# Shaping an antibody interface against a putative bacterial endonuclease

The target was a small bacterial protein, or possibly one domain of a protein, annotated as a putative endonuclease. Its binding site spanned helices, strands and a loop, mixing hydrophobic side chains with charged ones. The binder was an antibody Fv, made of heavy chain (HC) and light chain (LC) variable domains.

Target sequence: MRNWYIYLLRCKDNSLYTGITTDVERRFKEHKEGKGAKYTKAKGVINIEKIFSVENKSTALKLEYKIKKLTKKYKEILIKYDKSIVDFFS

Starting design: VH: QVQLVQSGAEVKKPGASVKVSCKASGYRVTLYYINWVRQAPRQGLEWMGMIFPISGHARYAQKFKDRVTMTRDTSTSTVYMELSSLRSEDTAVYYCARTKNYLPPSALAYWGQGTLVTVSS VL: DIVMTQTPLSLSVTPGQPASISCRSSESLYLFLDYSLLYWYLHKPGQPPQLLIYLASHRASGVPDRFSGSGSGTDFTLKISRVEAEDVGVYYCMQSYEEPFTFGGGTKVEIK

Folding the sequences together gives this model.
């Protein structure tokens, strides 16, 4: 069984992009090369600011959706948060 | 077992550089920040900066920004801290430390054994 | 830079008695809810620093429950309910709210 990851990328305009993957290293390289998503190609990627592991794709998709709805302020809180992602949304 | 093993003690003259290595094992090295923290004799702990091995992106405390370089070699699971233009006040034990979780760097949960760097004329 | 001020500078404790260490930050370390970006480390001679407490109040894995952290914002306390010989060393608070991450000056705990 392959682990799923949720990640937040810092873009050059200081915005945060949220995605999911089974392979963070591969996906980050794709984003850096302009091959990841339209948003990150347009903005440029600096670094990964946050990673969470989850057990399956369904959980990853649900949490990705919730994270994308957060304000910038709460995304900045999330990247500093050092406990379970489930606890963050409870 | 997460382990961070550092290179051995070094003696340097003022004006030289030192490069300390930190070899990681027991985890996926690319996904965790490695922080560098030093302690001069009879002094407290001082954060120098950190590096994210997957990207090689490093962030430095402003105090050290002009003299420190942090690099990595993911093929050997090793990170490096190089401090240039050494002065006597740079005499310290230098530690590498890994964060508790992937990102962001927060709690420094795993520490190397430390590397004594002595700067004397 | 955020300045972290620890008191006392040293503490001499009879074995089995409580100890209390204060840490104050020059700026709020508050994240949200009851979490603050404040950590406690113990540095024993001849060993690397050891993480005791993260997010102001959560014990790291393997840390005895006689250690407890409390506080929020700018004022934080580490308590040892009953000091043991193995607790000797220098205690440091650290903030990760903004770079550079900064440590308090340390509190040396000794057995008398």
């Amino acid at each position: 069984m392959r682990n799923w990851y949720i990640y937040l990328l810092r873009c050059k305009d200081n915005s945060l992009y949220t995605g999911i993957t089974t392979d963070v290293e591969r996906r980050f390289k794709e984003h850096k090369e302009g091959k990841g998503a339209k948003y990150t190609k347009a903005k440029g990627v600096i670094n990964i600011e946050k990673i969470f592991s989850v057990e399956n794709k369904s959980t990853a998709l649900k949490l990705e959706y919730k994270i994308k709805k957060l304000t910038k302020k709460y995304k900045e809180i999330l990247i500093k948060y050092d406990k379970s992602i489930v606890d963050f949304f409870s | 077992q997460v382990q961070l093993v550092q290179s051995g003690a070094e003696v340097k003259k003022p004006g030289a550089s030192v490069k300390v290595s930190c070899k990681a094992s027991g985890y996926r090295v690319t996904l965790y920040y490695i922080n560098w923290v030093r302690q001069a004799p009879r002094q407290g702990l001082e954060w120098m900066g950190m590096i994210f091995p997957i990207s090689g992106h490093a962030r430095y405390a402003q105090k050290f920004k002009d003299r420190v370089t942090m690099t990595r070699d993911t093929s050997t699971s090793t990170v490096y801290m190089e401090l240039s233009s050494l002065r006597s006040e740079d005499t310290a034990v230098y530690y590498c430390a890994r964060t508790k979780n992937y990102l962001p760097p927060s709690a420094l949960a795993y520490w190397g054994q430390g590397t004594l760097v002595t700067v004397s004329s | 830079d955020i300045v972290m001020t620890q008191t006392p500078l040293s503490l001499s404790v009879t074995p089995g008695q409580p100890a209390s260490i204060s840490c104050r930050s020059s700026e709020s370390l508050y994240l949200f809810l009851d979490y603050s970006l404040l950590y406690w480390y113990l540095h024993k001679p001849g060993q690397p620093p050891q993480l005791l407490i993260y997010l102001a109040s959560h014990r790291a894995s393997g840390v005895p429950d006689r250690f407890s952290g409390s506080g929020s914002g700018t004022d934080f306390t580490l308590k040892i309910s009953r000091v043991e010989a193995e607790d000797v060393g220098v205690y440091y608070c650290m903030q990760s709210y903004e770079e550079p991450f900064t440590f308090g000056g340390g509190t040396k705990v000794e057995i008398k």

Binder residues are labelled HC or LC, and residues without a chain label belong to the target. Numbering runs sequentially along each chain and follows no antibody scheme. All structures and binding effects were predicted by computation, and none was measured experimentally.

At the start, the HC's complementarity-determining regions (CDRs) covered the target helix bearing V24, E25 and F28 and the strand from N47 to I51. CDR-H3 and the LC loops shared the stretch from I77 to K83. Each trial mutated the best design so far and was compared with it.

## Trial 1: LC F32A

LC F32, in CDR-L1, rested against target I77, Y81 and F88. Cutting it back to alanine left predicted affinity about the same. Alanine reached only I77, and LC L31 lost contact with Y81, while LC Y35 gained a hydrogen bond to that residue. Either the ring contributed little overall or the new bond offset its loss. The mutation was not kept.

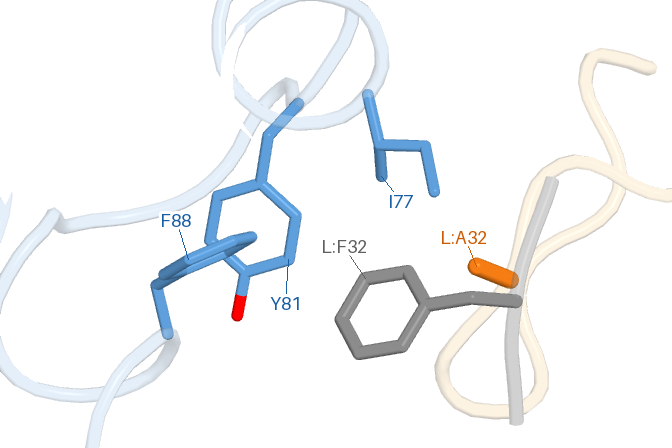
LC F32A is shown with the old side chain in gray, the new one in orange, and target I77, Y81 and F88 in blue. Each close-up shows one of several predicted models, with close polar atoms joined by dashes; some don't hold up in repeat predictions, and the text doesn't count them.

## Trial 2: HC I54K

HC I54, in CDR-H2, lay against V24 and E25 on a target helix. With lysine in its place, the design was predicted to bind far worse. No reliable model of the complex emerged, so the new contacts were unknown. Partly burying a charge may have cost more than any attraction to E25 could repay. Isoleucine stayed.

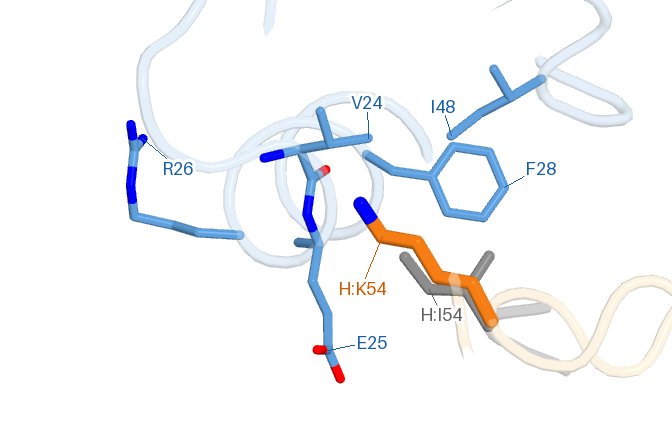
HC I54K is overlaid on the earlier design's pose, beside target V24, E25, R26, F28 and I48.

## Trial 3: HC R28Y

HC R28, in CDR-H1, formed a salt bridge with target D23. Replacing it with tyrosine hardly moved computed binding. The tyrosine made a hydrogen bond to E25 instead, which suggested an exchange of polar contacts of similar worth. The starting design remained the best design so far.

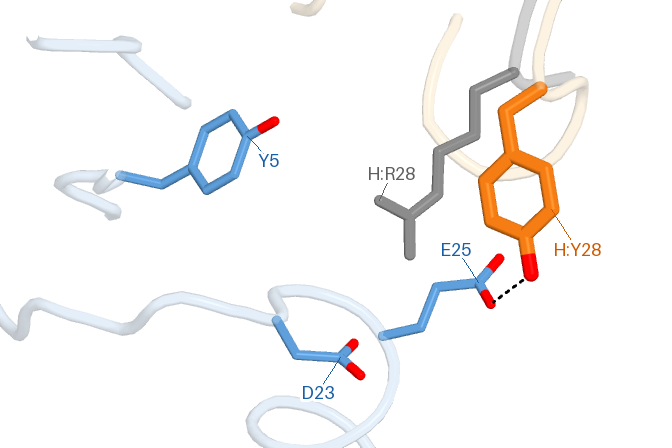
HC R28Y is shown with target Y5, D23 and E25.

## Trial 4: HC F52H and HC I54L

Two CDR-H2 residues changed together. HC F52, which touched target I48, became histidine, and HC I54, which touched V24 and E25, became leucine. The pair was expected to enhance affinity.

HC H52 lay against N47 and I48, with hydrogen bonds to N47 and the I48 backbone. HC L54 contacted E25, F28 and I48, while LC L31 lost its contact with Y81. Histidine may have satisfied polar groups along the strand, and leucine may have fitted the hydrophobic surface better, but neither was tested alone. Both mutations were carried forward.

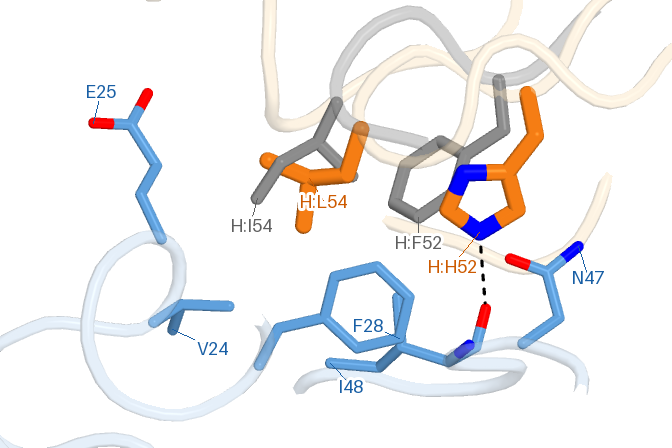
HC F52H and HC I54L are shown with target V24, E25, F28, N47 and I48.

## Trial 5: HC R28Q

In the updated design, HC R28 only grazed target Y5. Mutation to glutamine left predicted affinity essentially unchanged. Glutamine made the same glancing contact, and together with the tyrosine result this suggested that a positive charge was dispensable here. Arginine was retained.

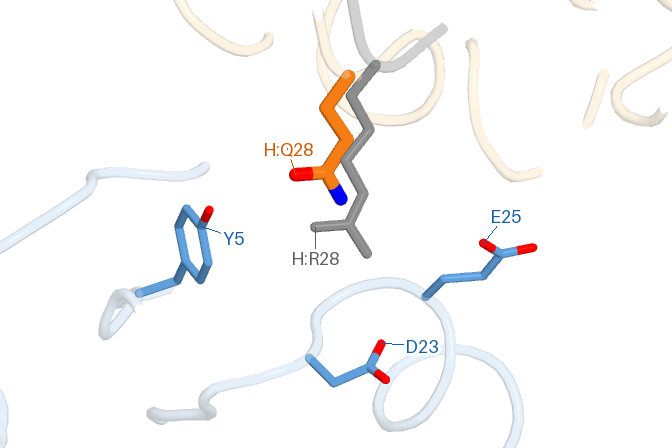
HC R28Q appears beside target Y5, D23 and E25.

## Trial 6: LC Y97F

LC Y97, in CDR-L3, used its backbone to form a hydrogen bond with target K80. The phenylalanine variant, lacking only the hydroxyl group, was predicted to bind about equally well. The bond persisted, presumably because a main-chain interaction had no need of that hydroxyl. The mutation was not adopted.

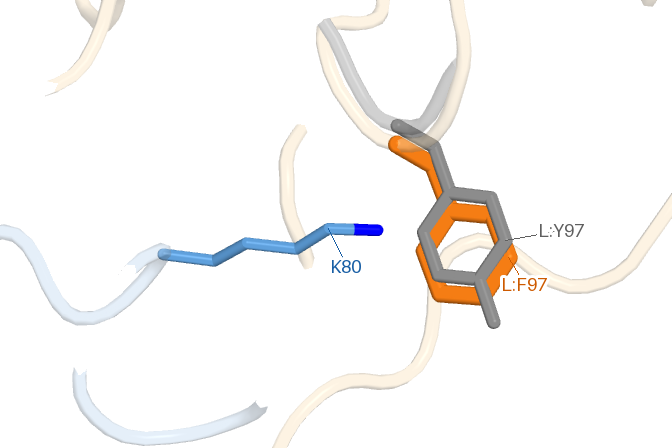
LC Y97F is shown with target K80.

## Trial 7: HC T30Y

HC T30, in CDR-H1, made marginal contact with target E25. When it became tyrosine, computed binding held roughly steady. The larger side chain did settle against E25, but covering a charged surface residue probably offered little hydrophobic benefit. Threonine stayed.

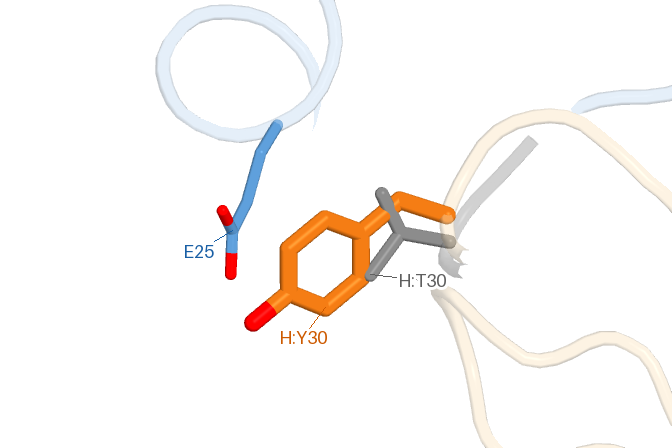
HC T30Y appears next to target E25.

## Trial 8: LC L37E

LC L37, in CDR-L1, leaned on target K80. On mutation to glutamate, predicted affinity fell. The glutamate scarcely reached K80 and formed no salt bridge. Lysine has a long hydrocarbon stem beneath its charged tip, and leucine had probably been using that nonpolar surface. Leucine was retained.

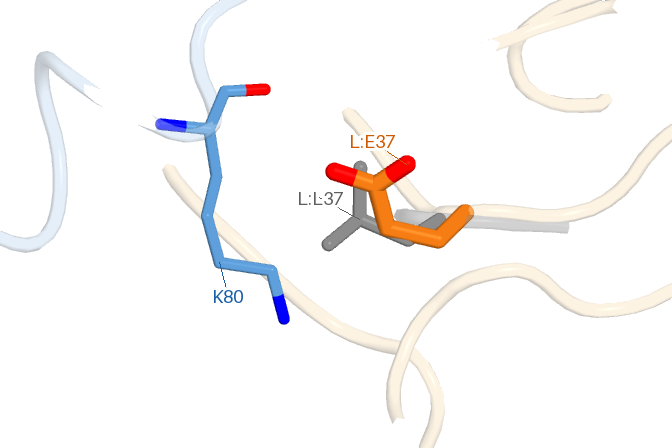
LC L37E is shown with target K80.

## Trial 9: LC F32I

LC F32 still contacted target I77, Y81 and F88, and this time it became isoleucine. The variant was predicted to bind more tightly. Isoleucine preserved those contacts and added Y74, although HC N101 lost a hydrogen bond to the D82 backbone. Since alanine had matched phenylalanine, shape probably mattered more than bulk, with the branched side chain fitting this hydrophobic patch best. LC F32I joined the best design so far.

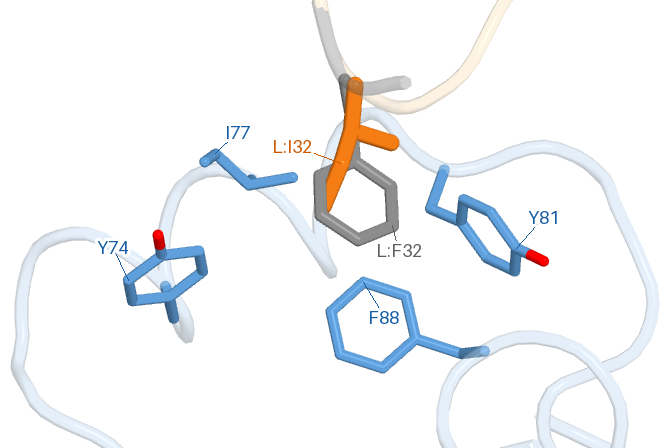
LC F32I is shown among target Y74, I77, Y81 and F88.

## Trial 10: HC Y102L

HC Y102, in CDR-H3, sat against target I51. Exchanging it for leucine was expected to reduce affinity. Yet leucine touched Y5, I51 and S53, HC N101 regained its bond to the D82 backbone, and HC S106 came to rest against D82. The contacts did not explain the result, a reminder that a busier interface need not be a better one. Tyrosine stayed.

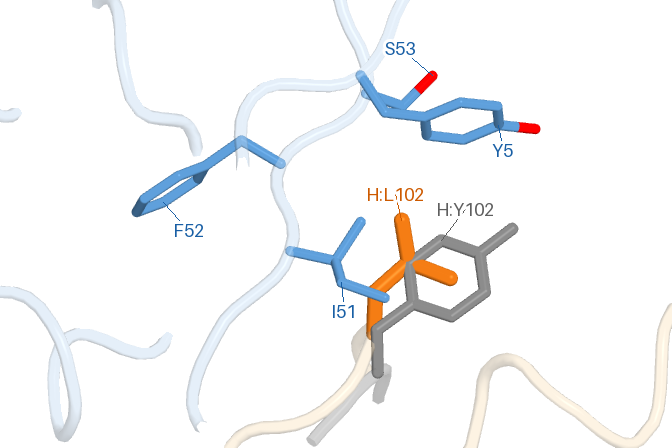
HC Y102L appears with target Y5, I51, F52 and S53.

## Trial 11: LC L55N

LC L55, in CDR-L2, lay against the target loop at D82 and K83. Asparagine at this position made no appreciable difference to predicted affinity. It only brushed K83, but HC S106 gained packing against D82, and HC N101 shifted its hydrogen bond from the side chain of D82 to its backbone. These adjustments may have balanced the loss. The mutation was set aside.

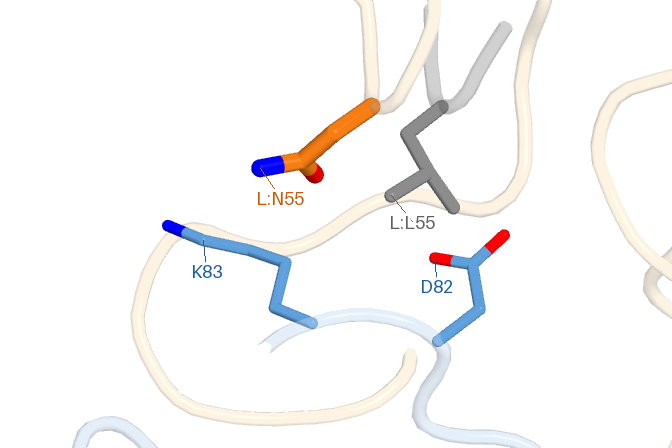
LC L55N is shown with target D82 and K83.

## Trial 12: HC L54E

HC L54, then in contact with target E25 and F28, was mutated to glutamate. Computed binding went down sharply. The glutamate still touched F28 but placed its negative charge close to that of E25. Repulsion probably contributed, although lysine had also fared badly here. The inference that fitted both results was that this position needed an uncharged, hydrophobic side chain. Leucine was retained.

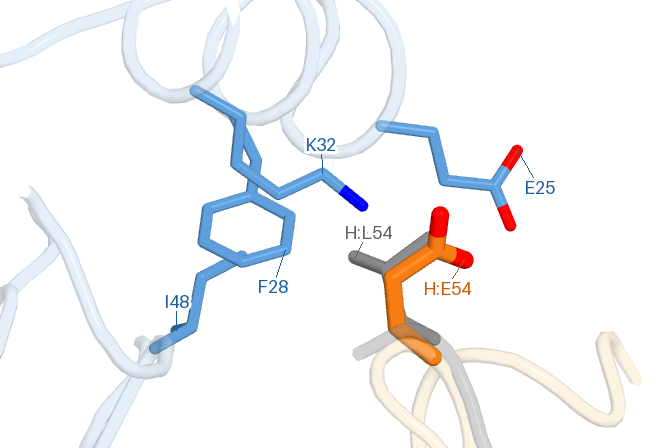
HC L54E appears beside target E25, F28, K32 and I48.

## Trial 13: HC H57R

HC H57, in CDR-H2, only skimmed target I46 and N47. With arginine there, the design was predicted to bind much more weakly. The variant could not be placed on the target with confidence, so no contacts were available to explain the drop. One possibility was that a long, positively charged side chain did not fit beside the strand. Histidine stayed.

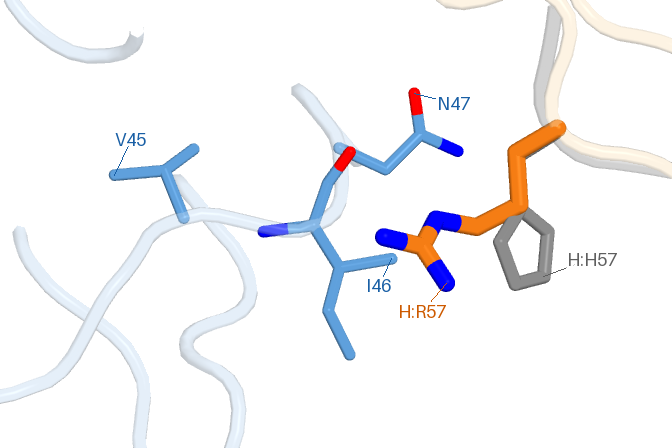
HC H57R is overlaid on the earlier design's pose, beside target V45, I46 and N47.

## Trial 14: LC Y35E

LC Y35, in CDR-L1, rested on target Y81 and K83. On mutation to glutamate, predicted affinity rose. Glutamate stayed against K83 and formed a salt bridge with it, while nearby LC L33 gained contacts with Y81 and F88. Charge pairing and the new hydrophobic packing may both have helped. Unlike the glutamate in LC L37E, this one was apparently placed to reach a lysine's charged tip. The mutation was carried forward.

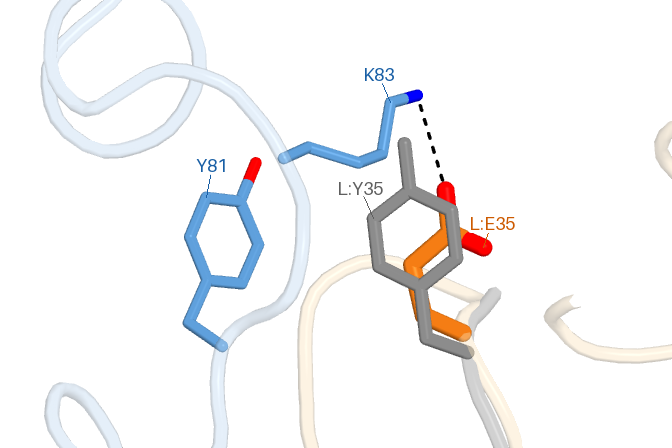
LC Y35E is shown with target Y81 and K83.

## Trial 15: HC P105A

HC P105, in CDR-H3, had no consistent contact with the target. The alanine variant was predicted to bind far better.

Alanine nestled against K80, and the changes spread across the HC. HC R28 and HC Y33 gained hydrogen bonds to Y5 and N47, respectively, and HC L31 reached I51. Meanwhile, HC H52 lost its packing against N47 and its bond to the I48 backbone, and HC L103 lost contact with I48. Proline restricts backbone geometry, so removing it may have let the loop and its neighbours settle more favorably. HC P105A entered the best design so far.

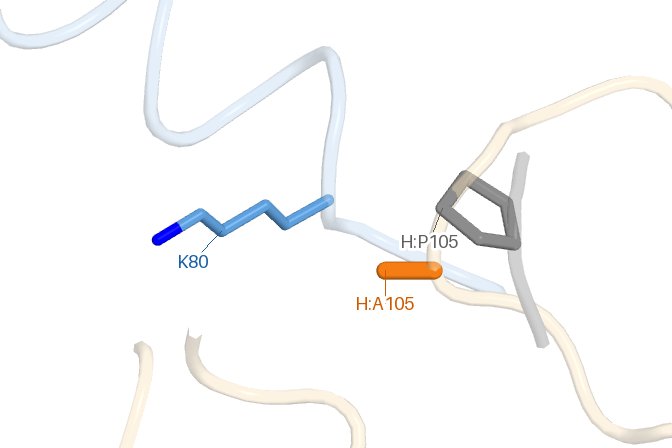
HC P105A appears next to target K80.

## Trial 16: HC N101T

HC N101, in CDR-H3, lay against target D82 and formed a hydrogen bond with it. When it became threonine, predicted affinity fell steeply. Threonine preserved those interactions, but HC Y102 lost its main-chain hydrogen bond to the I51 backbone, and HC P104 lost contact with I79. HC Y33 also switched its bond from the backbone of E49 to that of I48. Threonine branches close to the main chain and may have distorted the loop. Asparagine was retained.

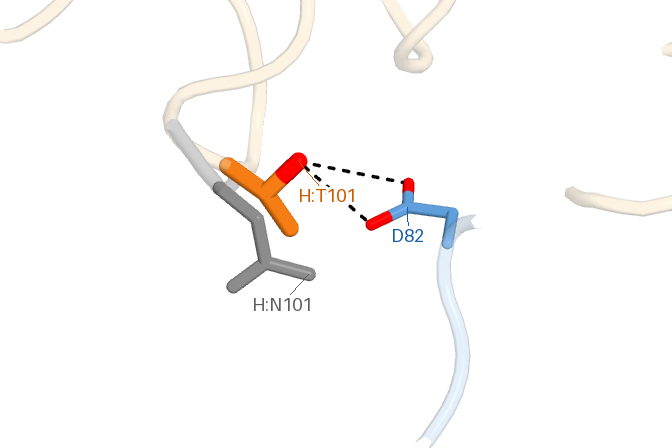
HC N101T is shown with target D82.

## The final design

The overall best design came from trial 15 and carried HC F52H, HC I54L, HC P105A, LC F32I and LC Y35E. It was predicted to bind far better than the start, and its interface was modelled with confidence.

Final design: VH: QVQLVQSGAEVKKPGASVKVSCKASGYRVTLYYINWVRQAPRQGLEWMGMIHPLSGHARYAQKFKDRVTMTRDTSTSTVYMELSSLRSEDTAVYYCARTKNYLPASALAYWGQGTLVTVSS VL: DIVMTQTPLSLSVTPGQPASISCRSSESLYLILDESLLYWYLHKPGQPPQLLIYLASHRASGVPDRFSGSGSGTDFTLKISRVEAEDVGVYYCMQSYEEPFTFGGGTKVEIK

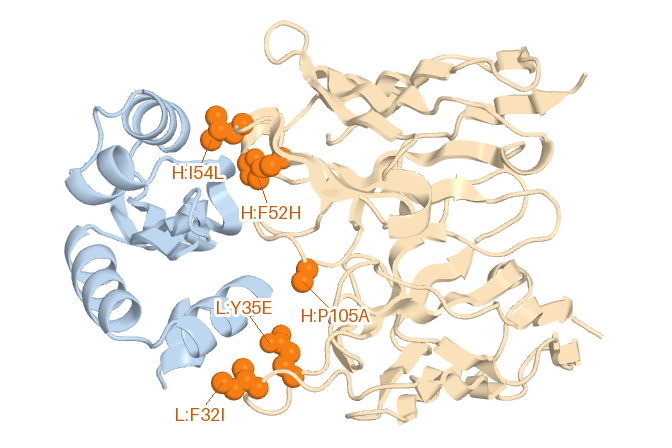
The whole final complex is shown with the target in pale blue, the binder in pale orange, and side chains that differ from the start as orange spheres.

## What this target wanted from a binder

The predictions favored aliphatic side chains on the target's nonpolar surfaces: isoleucine at LC 32 against Y74, I77, Y81 and F88, leucine at LC 37 along K80, and leucine at HC 54 against F28 and I48. That last leucine was favored in combination with histidine at HC 52. Glutamate was preferred at LC 35 beside K83, although the final model retained only their packing and not the salt bridge.

In CDR-H3, which spanned the target strand and the region from I79 to D82, the predictions favored asparagine at HC 101, tyrosine at HC 102 and alanine at HC 105, probably in part for the loop shape they allowed. The mutations tried at HC 28, HC 30, LC 55 and LC 97 mattered little.

The predictions argued against either charge at HC 54, arginine in place of histidine at HC 57, and glutamate at LC 37. Within CDR-H3, they disfavored threonine at HC 101, leucine at HC 102 and proline at HC 105.